Nanobody mutations against a bacterial gamma carbonic anhydrase family protein

The target is a bacterial protein of the gamma carbonic anhydrase family. The site addressed by this nanobody spans loops, strands and a helical stretch, and mixes hydrophobic side chains with exposed backbone and charged groups. All structures and binding outcomes described here are computed, and none has been checked by experiment.

Target sequence: MILEYKGHRPKIGKNVFIAPTAVVIGKVDVGDNASIWYGSVIRGDRDTITIGENVNIQDNCILHTDPGQPVVIGDGATVGHAAVVHGCTVEKNSLIGIQAVVLNGAVIKEGSVVGSGAVVREGQRVGPFHLVAGVPAKLKKELDKSILRQHAGTTETYRQLAAEHRRIHSPVAGRAQRGEKNRGS

Starting nanobody: EVQLVESGGGLVQPGGSLRLSCAASRFTYNSIYMYWVRQAPGKGLEWVSEIHVADGTTKYPDSVKGRFTISRDNAKNTLYLQMNSLRPEDTAVYYCAAFQLIIRFGFVSIFEYRGQGTLVTVSS

Predicted structure:
Amino acid sequence: MILEYKGHRPKIGKNVFIAPTAVVIGKVDVGDNASIWYGSVIRGDRDTITIGENVNIQDNCILHTDPGQPVVIGDGATVGHAAVVHGCTVEKNSLIGIQAVVLNGAVIKEGSVVGSGAVVREGQRVGPFHLVAGVPAKLKKELDKSILRQHAGTTETYRQLAAEHRRIHSPVAGRAQRGEKNRGS
Amino acid sequence: EVQLVESGGGLVQPGGSLRLSCAASRFTYNSIYMYWVRQAPGKGLEWVSEIHVADGTTKYPDSVKGRFTISRDNAKNTLYLQMNSLRPEDTAVYYCAAFQLIIRFGFVSIFEYRGQGTLVTVSS
């Protein structure tokens, strides 16, 4: 669902997949080729949310803001299933692990990885190219830039999945699934 | 399970050389870093060299740069530390270690391994 809030309607780029059960509301910009997956809530009602190009926001994520605490997700970032990204900046080509929490004023700098289940504290700065993990998140490893190849692999996989899932929700795909002769079952 | 077994430690005079070996069991992922750490008597662990398995990139702290060389023989799954111009302050138990980062989409797993260590003593 794409919803207006107080005169602000989300701006959606080209070739974006938004799952039917995702909610995108208010002051939200979504860059080209991004994907927002099932059950995710992107709520730009207290400040802005900017999602870059080729970003994947996986299932059941929560992106929310406070006044003066916008959310910025840089190009090529991955936000893993059930992550909470609140009032913070995630720079390009970073990966937020499954069930991680990133709090107001935090900055996840380019190429960094937040481990699954980690909590990045308010105002904490991570990176560039750091692996942090735990509660509270602490530096585990300084990463080699070759990590960008793995991040690109994830992004490419999600672009392919987005195209497939987009077809499932297309009116043409719905007719083809009724077992007519064309294209088989 | 990953196992790391160090060998090659011993007594050596100042200015001497020594090569440590670490036999490693199978690693199948490109996101593996192998490294040597040491613990001098009464001190904490100090990192002394690292190699990224996939691309061969090496790193050293200033305390050993130019004297120590990390290398790996992929065919033998063996990590080496060549130590030259040894000094009494290099006396320590040397451990082979590995850090494995597995990233599968949004899934992030971290595994850390360390061997039992080999003693290097540098004295006259």

Residues are numbered sequentially along each chain, without an antibody numbering scheme. The nanobody's CDR3 supplies most of the starting interface. Its F99, L101 and I110 gather around target L131, while its I103 and F105 reach the helical stretch. Binder G106, F107 and V108 lie along the target loops that carry I98, V113, G115 and S116. Binder Y33 in CDR1 and E50 in CDR2 both meet target K141.

Each mutant is made from the best design so far, called the reference, and is compared with it. The starting nanobody is the first reference.

Mutant 1. I110->F, in CDR3, is predicted to bind better. The isoleucine touches only target L131, whereas the phenylalanine also reaches A133 and K140. A broad ring probably covers this strand surface more fully, since lysine offers a hydrocarbon stem as well as a charge. Elsewhere, binder H52 gains packing and a hydrogen bond with target D144, and binder V108 picks up target L95, although the salt bridge from binder E112 to target K140 is lost. This mutant becomes the reference, and F110 is carried forward.

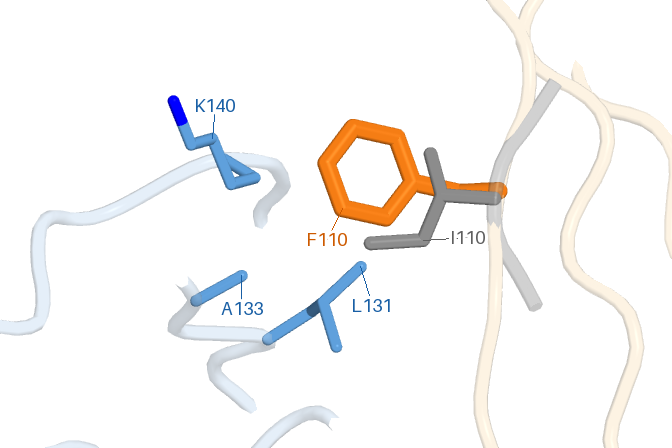
I110->F beside target L131, A133 and K140, with the old side chain in gray, the new one in orange and target residues in blue. Here and below, any dashes link polar atoms that lie close in one sampled model; the text goes by what most predictions agree on, which may be fewer bonds.

Mutant 2. With I32->T, in CDR1, predicted binding stays about the same. Neither side chain makes lasting contact with the target, which may be why exchanging a hydrophobic residue for a smaller, more polar one matters so little. The reference keeps I32.

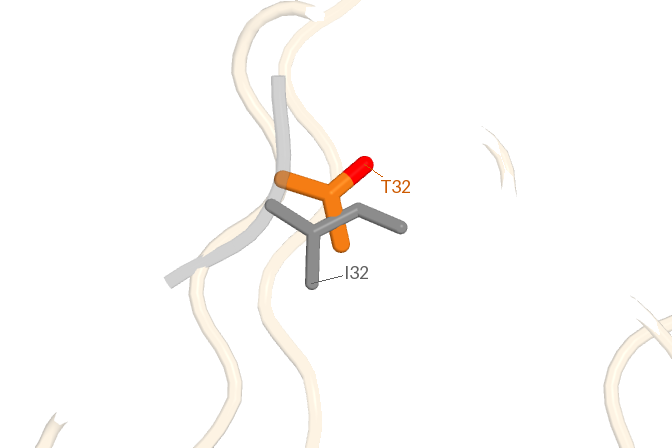
I32->T, with no target residue near enough to be drawn.

Mutant 3. The CDR3 pair F99->L and F107->H makes the nanobody far less likely to bind, by the model. In the reference, F99 rests against target L131, K140 and K141, and F107 against target I98. The mutant cannot be placed reliably on the target, so its contacts are unknown. Leucine offers less surface than phenylalanine and histidine is more polar, so either change could cost hydrophobic packing, but their effects cannot be separated here. Neither is kept.

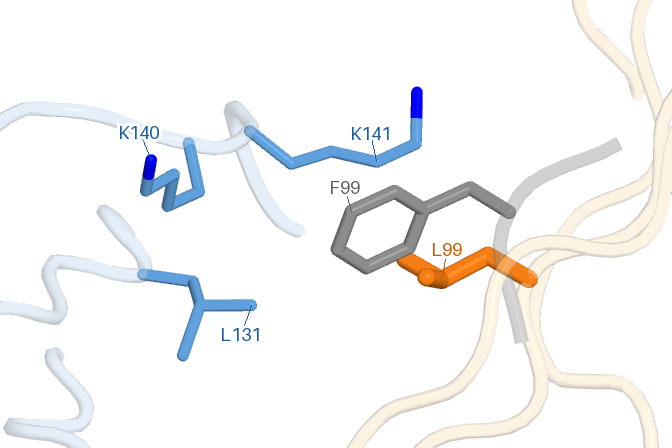
F99->L with target L131, K140 and K141.

Mutant 4. The calculation is essentially indifferent to N30->S in CDR1. Position 30 has no steady partner on the target as either asparagine or serine. Binder I103 loses its packing and its backbone hydrogen bond with target Q150, which suggests that those contacts contribute little. The reference is unchanged.

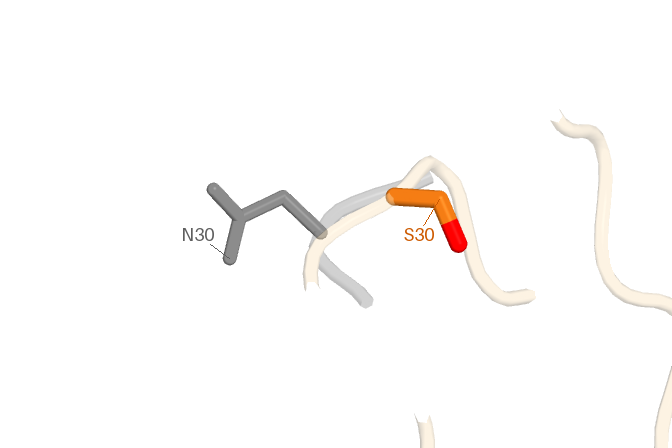
N30->S, with no target residue within drawing distance.

Mutant 5. Y35->V, in CDR1, is predicted to weaken binding greatly. Neither residue makes steady contact with the target, so direct contacts do not explain the result. The changes appear at other binder positions: Y33 and H52 lose their hydrogen bonds to target D144, and Y33 also stops packing against it, while E112 regains its salt bridge to target K140. One reading is that the large ring at 35 supports the neighboring binding residues in a way that a short, branched valine cannot. Y35 stays.

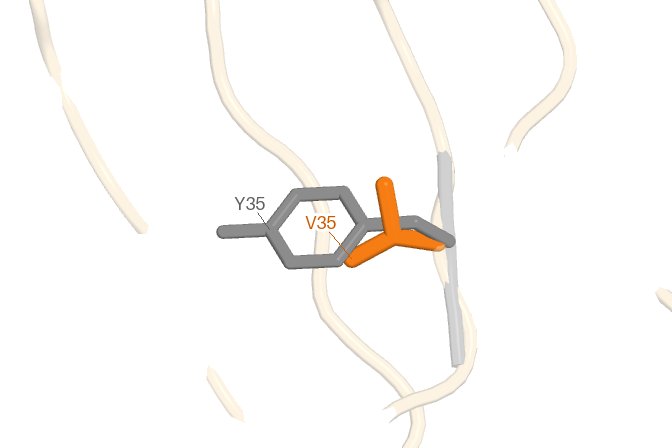
Y35->V, with the old binder laid onto the new pose and no target residue close enough to be drawn.

Mutant 6. When Y33->E in CDR1 is combined with F105->G in CDR3, the modelled interface deteriorates. Y33 lies against target K141 and D144 and hydrogen bonds to the backbone of D144. Glutamate stays against K141 and forms a salt bridge with it, but gives up D144. At 105, the ring's packing against target T154, T157 and Y158 gives way to glancing contact with Q58, T78, L95 and T154. Binder H52 also loses its hydrogen bond to target D144, and binder I103 its packing against target Q150. The new salt bridge evidently does not offset the losses, though this pair alone cannot show which mutation is responsible. Both are dropped.

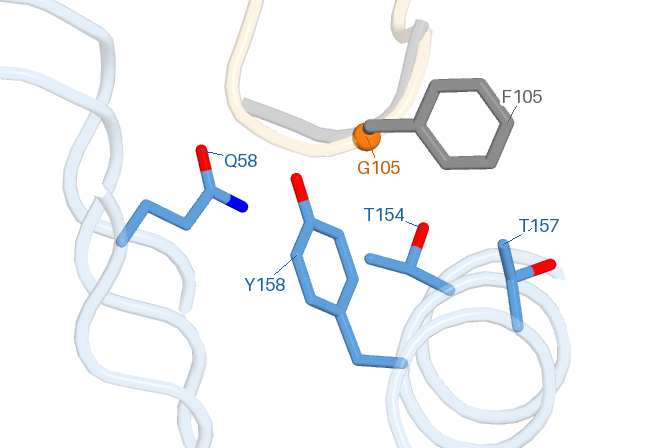
F105->G with target Q58, T154, T157 and Y158.

Mutant 7. V108->Y, in CDR3, is strongly disfavored by the calculation. The valine nestles against target L95, V113 and G115, while its backbone hydrogen bonds to target S116. With tyrosine, no dependable bound arrangement emerges. Because the two backbones come so close here, there is probably little room for a long aromatic side chain, and forcing one in could disrupt both the packing and the hydrogen bonding. The reference retains V108.

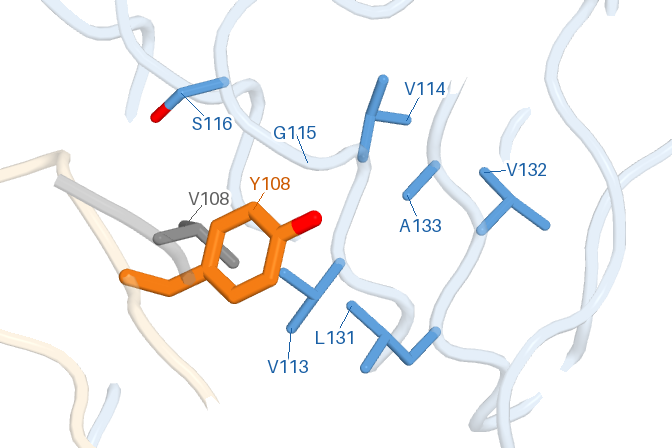
V108->Y among target residues including V113, G115, S116 and L131.

Mutant 8. Y33->M in CDR1 together with F99->D in CDR3 is predicted to bind worse. Methionine only grazes target K141 and lacks the tyrosine's contacts with D144. Aspartate forms a salt bridge with K141 but gives up the phenylalanine's packing against target L131, K140 and K141. Binder E50 loses its own salt bridge to K141, so one ion pair merely replaces another. The hydrogen bond from binder H52 to target D144 and the contact of binder F110 with target A133 also disappear. Charge seems a poor substitute for aromatic packing here, although the cost cannot be assigned to either mutation alone. Neither is carried forward.

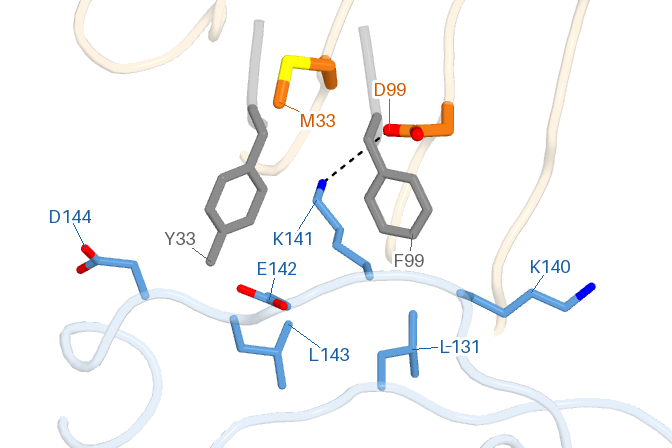
Y33->M and F99->D with target residues including L131, K140, K141 and D144.

Mutant 9. Y35->F in CDR1 and F107->M in CDR3 leave the nanobody about as likely to bind, by the model. Position 35 still has no steady target contact. Since phenylalanine is tolerated where valine is not, the ring probably matters more than the hydroxyl. Methionine at 107 only brushes target I98 and S116, in place of the phenylalanine's packing against I98. Binder V108 loses its contact with target L95 and its hydrogen bond to the backbone of S116, with little net effect. The reference stands.

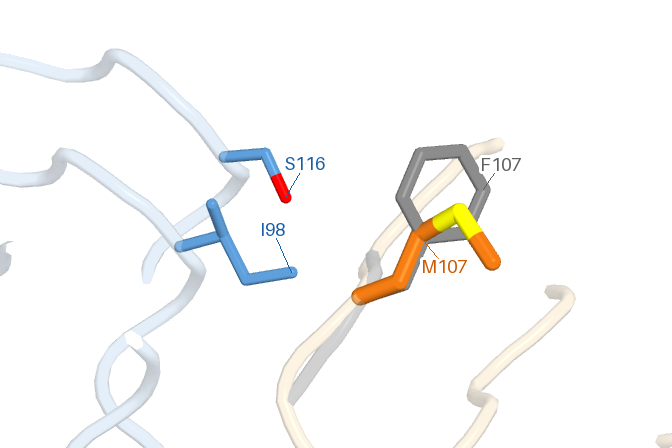
F107->M beside target I98 and S116.

Mutant 10. Predicted binding is far worse with the adjacent CDR3 mutations F107->R and V108->Y. The original residues cover target I98, L95, V113 and G115, but the mutant's placement is too uncertain for new contacts to be read. V108->Y produces a similar result alone and is enough to account for this one, so little can be concluded about arginine at 107. Both mutations are set aside.

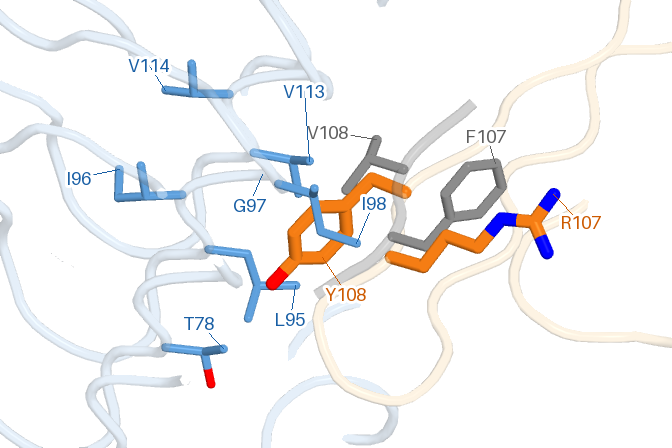
V108->Y and F107->R with target residues including L95, G97, I98 and V113.

Mutant 11. F105->L plus V108->F, both in CDR3, is predicted to weaken binding sharply. In the reference, F105 lies on the target helix at T154, T157 and Y158, and V108 sits close against the target loops. The model finds no convincing complex for the mutant. Crowding by a ring at 108 would agree with the tyrosine mutants and suggest that bulk is the difficulty, although leucine at 105 may contribute. Neither change is adopted.

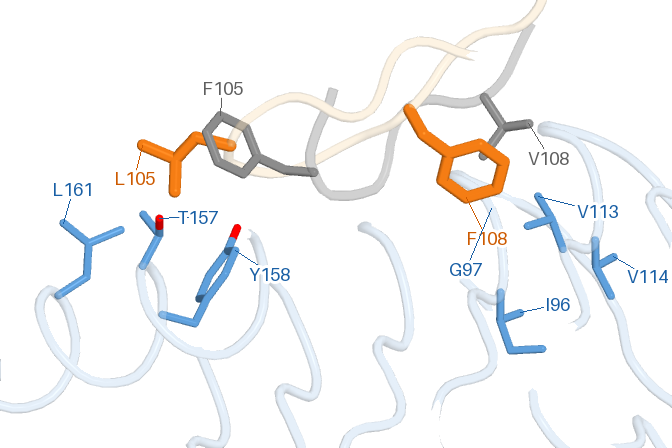
V108->F and F105->L with target residues including G97, V113, T157 and Y158.

Mutant 12. F105->G on its own makes no appreciable difference to predicted binding. The ring's packing against target T154, T157 and Y158 is replaced by faint contact with Q58, L95 and T154, and binder Y33 no longer packs against target D144. The contacts do not explain why so large a side chain can be spared. The result does point to Y33->E as the likely liability in mutant 6, alone or in combination with the glycine. With no gain, the reference keeps F105.

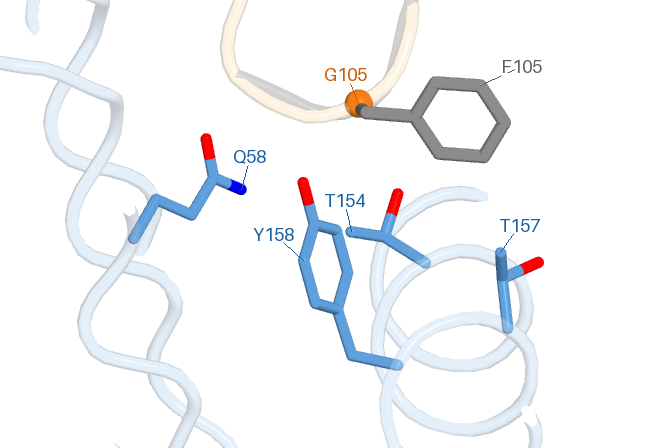
F105->G beside target Q58, T154, T157 and Y158.

Mutant 13. The calculation heavily disfavors F99->E with V108->L in CDR3. It yields no trustworthy placement, so only the old contacts can guide an explanation. Glutamate would put a charge where F99 meets target L131 and the neighboring lysines, and leucine would extend farther into the space that V108 occupies by target V113 and G115. Both ideas fit the earlier mutants at these positions, but neither mutation is tested alone. The reference remains as it is.

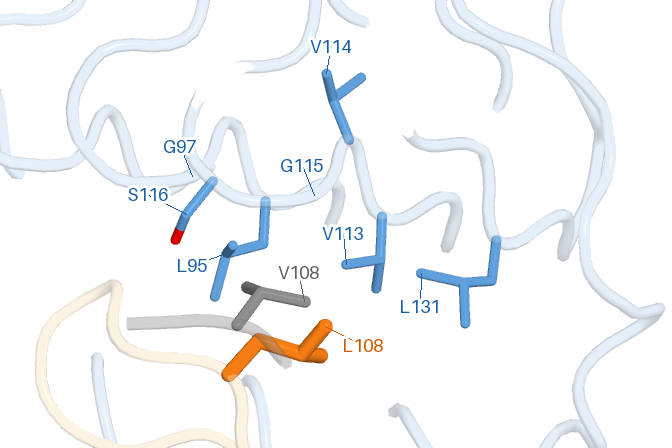
V108->L among target residues including L95, V113, G115 and S116.

Mutant 14. With Y33->F in CDR1 and F110->L in CDR3, the modelled interface deteriorates severely. The nanobody no longer has a well-defined position on the target. Phenylalanine at 33 lacks the hydroxyl that presumably makes the hydrogen bond to the backbone of target D144. Leucine at 110, like the original isoleucine, may be unable to span target L131, A133 and K140 as the ring does. Either or both of these conservative-looking changes could be responsible, and neither is kept.

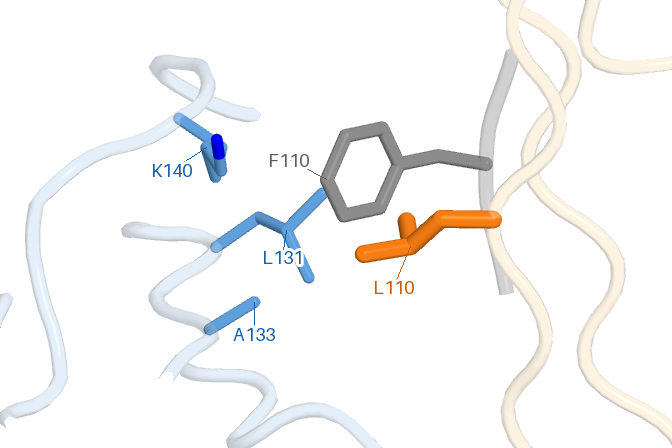
F110->L with target L131, A133 and K140.

Mutant 15. D55->S in CDR2 together with F107->G in CDR3 is predicted to strengthen binding. Binder D55 sits close to target D144, placing like charges together. Serine removes that likely repulsion and hydrogen bonds to D144 instead. Glycine at 107 gives up the ring's packing against target I98 and only skims I98 and S116. As in mutant 9, binder V108 loses its contact with target L95 and its hydrogen bond to the backbone of S116. The chemistry at 55 offers a plausible explanation, but glycine may also let the loop adjust, and the credit belongs to the pair. Both mutations enter the reference.

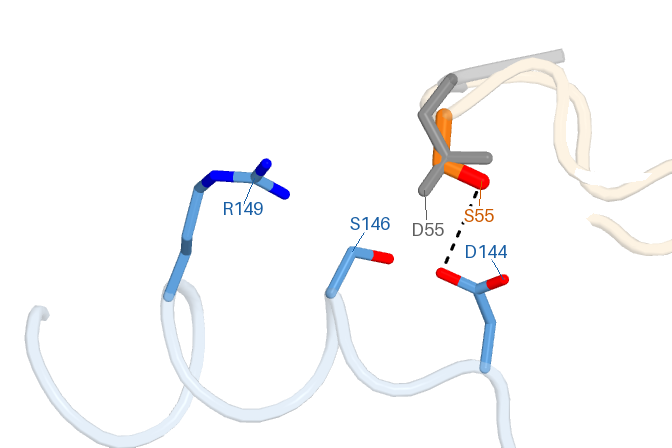
D55->S with target D144, S146 and R149.

The best design overall is mutant 15, which carries D55->S, F107->G and I110->F. It is predicted to bind far better than the starting nanobody, and its interface is modelled with confidence.

Final nanobody: EVQLVESGGGLVQPGGSLRLSCAASRFTYNSIYMYWVRQAPGKGLEWVSEIHVASGTTKYPDSVKGRFTISRDNAKNTLYLQMNSLRPEDTAVYYCAAFQLIIRFGGVSFFEYRGQGTLVTVSS

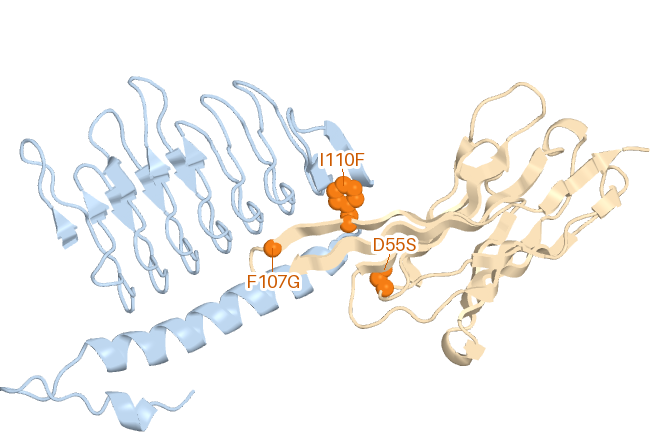
The whole final complex, with the target in pale blue, the binder in pale orange and the side chains that differ from the start as orange spheres.

Against this target, the predictions favor hydrophobic cover over the strand surface around L131, supplied by binder F99, L101 and F110. At 110, an aromatic ring that also reaches target A133 and K140 is preferred to isoleucine. Every replacement of F99 is disfavored, though always alongside another mutation. Along the target loops, the favored designs keep a compact valine at binder 108, with backbone hydrogen bonds from binder G106 to target I98 and from binder V108 to target S116.

Around target K141 and D144, the favored arrangement has a tyrosine at binder 33 touching both, with binder E50 pairing with the lysine. Polar side chains surround D144: binder S55 and T57 hydrogen bond to it, and H52 rests against it. An aromatic residue at binder 35 appears to support this region without touching the target.

The calculations argue against larger side chains at binder 108, against shrinking 35 to valine and, less directly, against acidic residues at 33, 55 or 99. They leave more freedom at binder 30, 32, 105 and 107, each of which accepts a smaller residue in at least one mutant with no predicted loss of binding.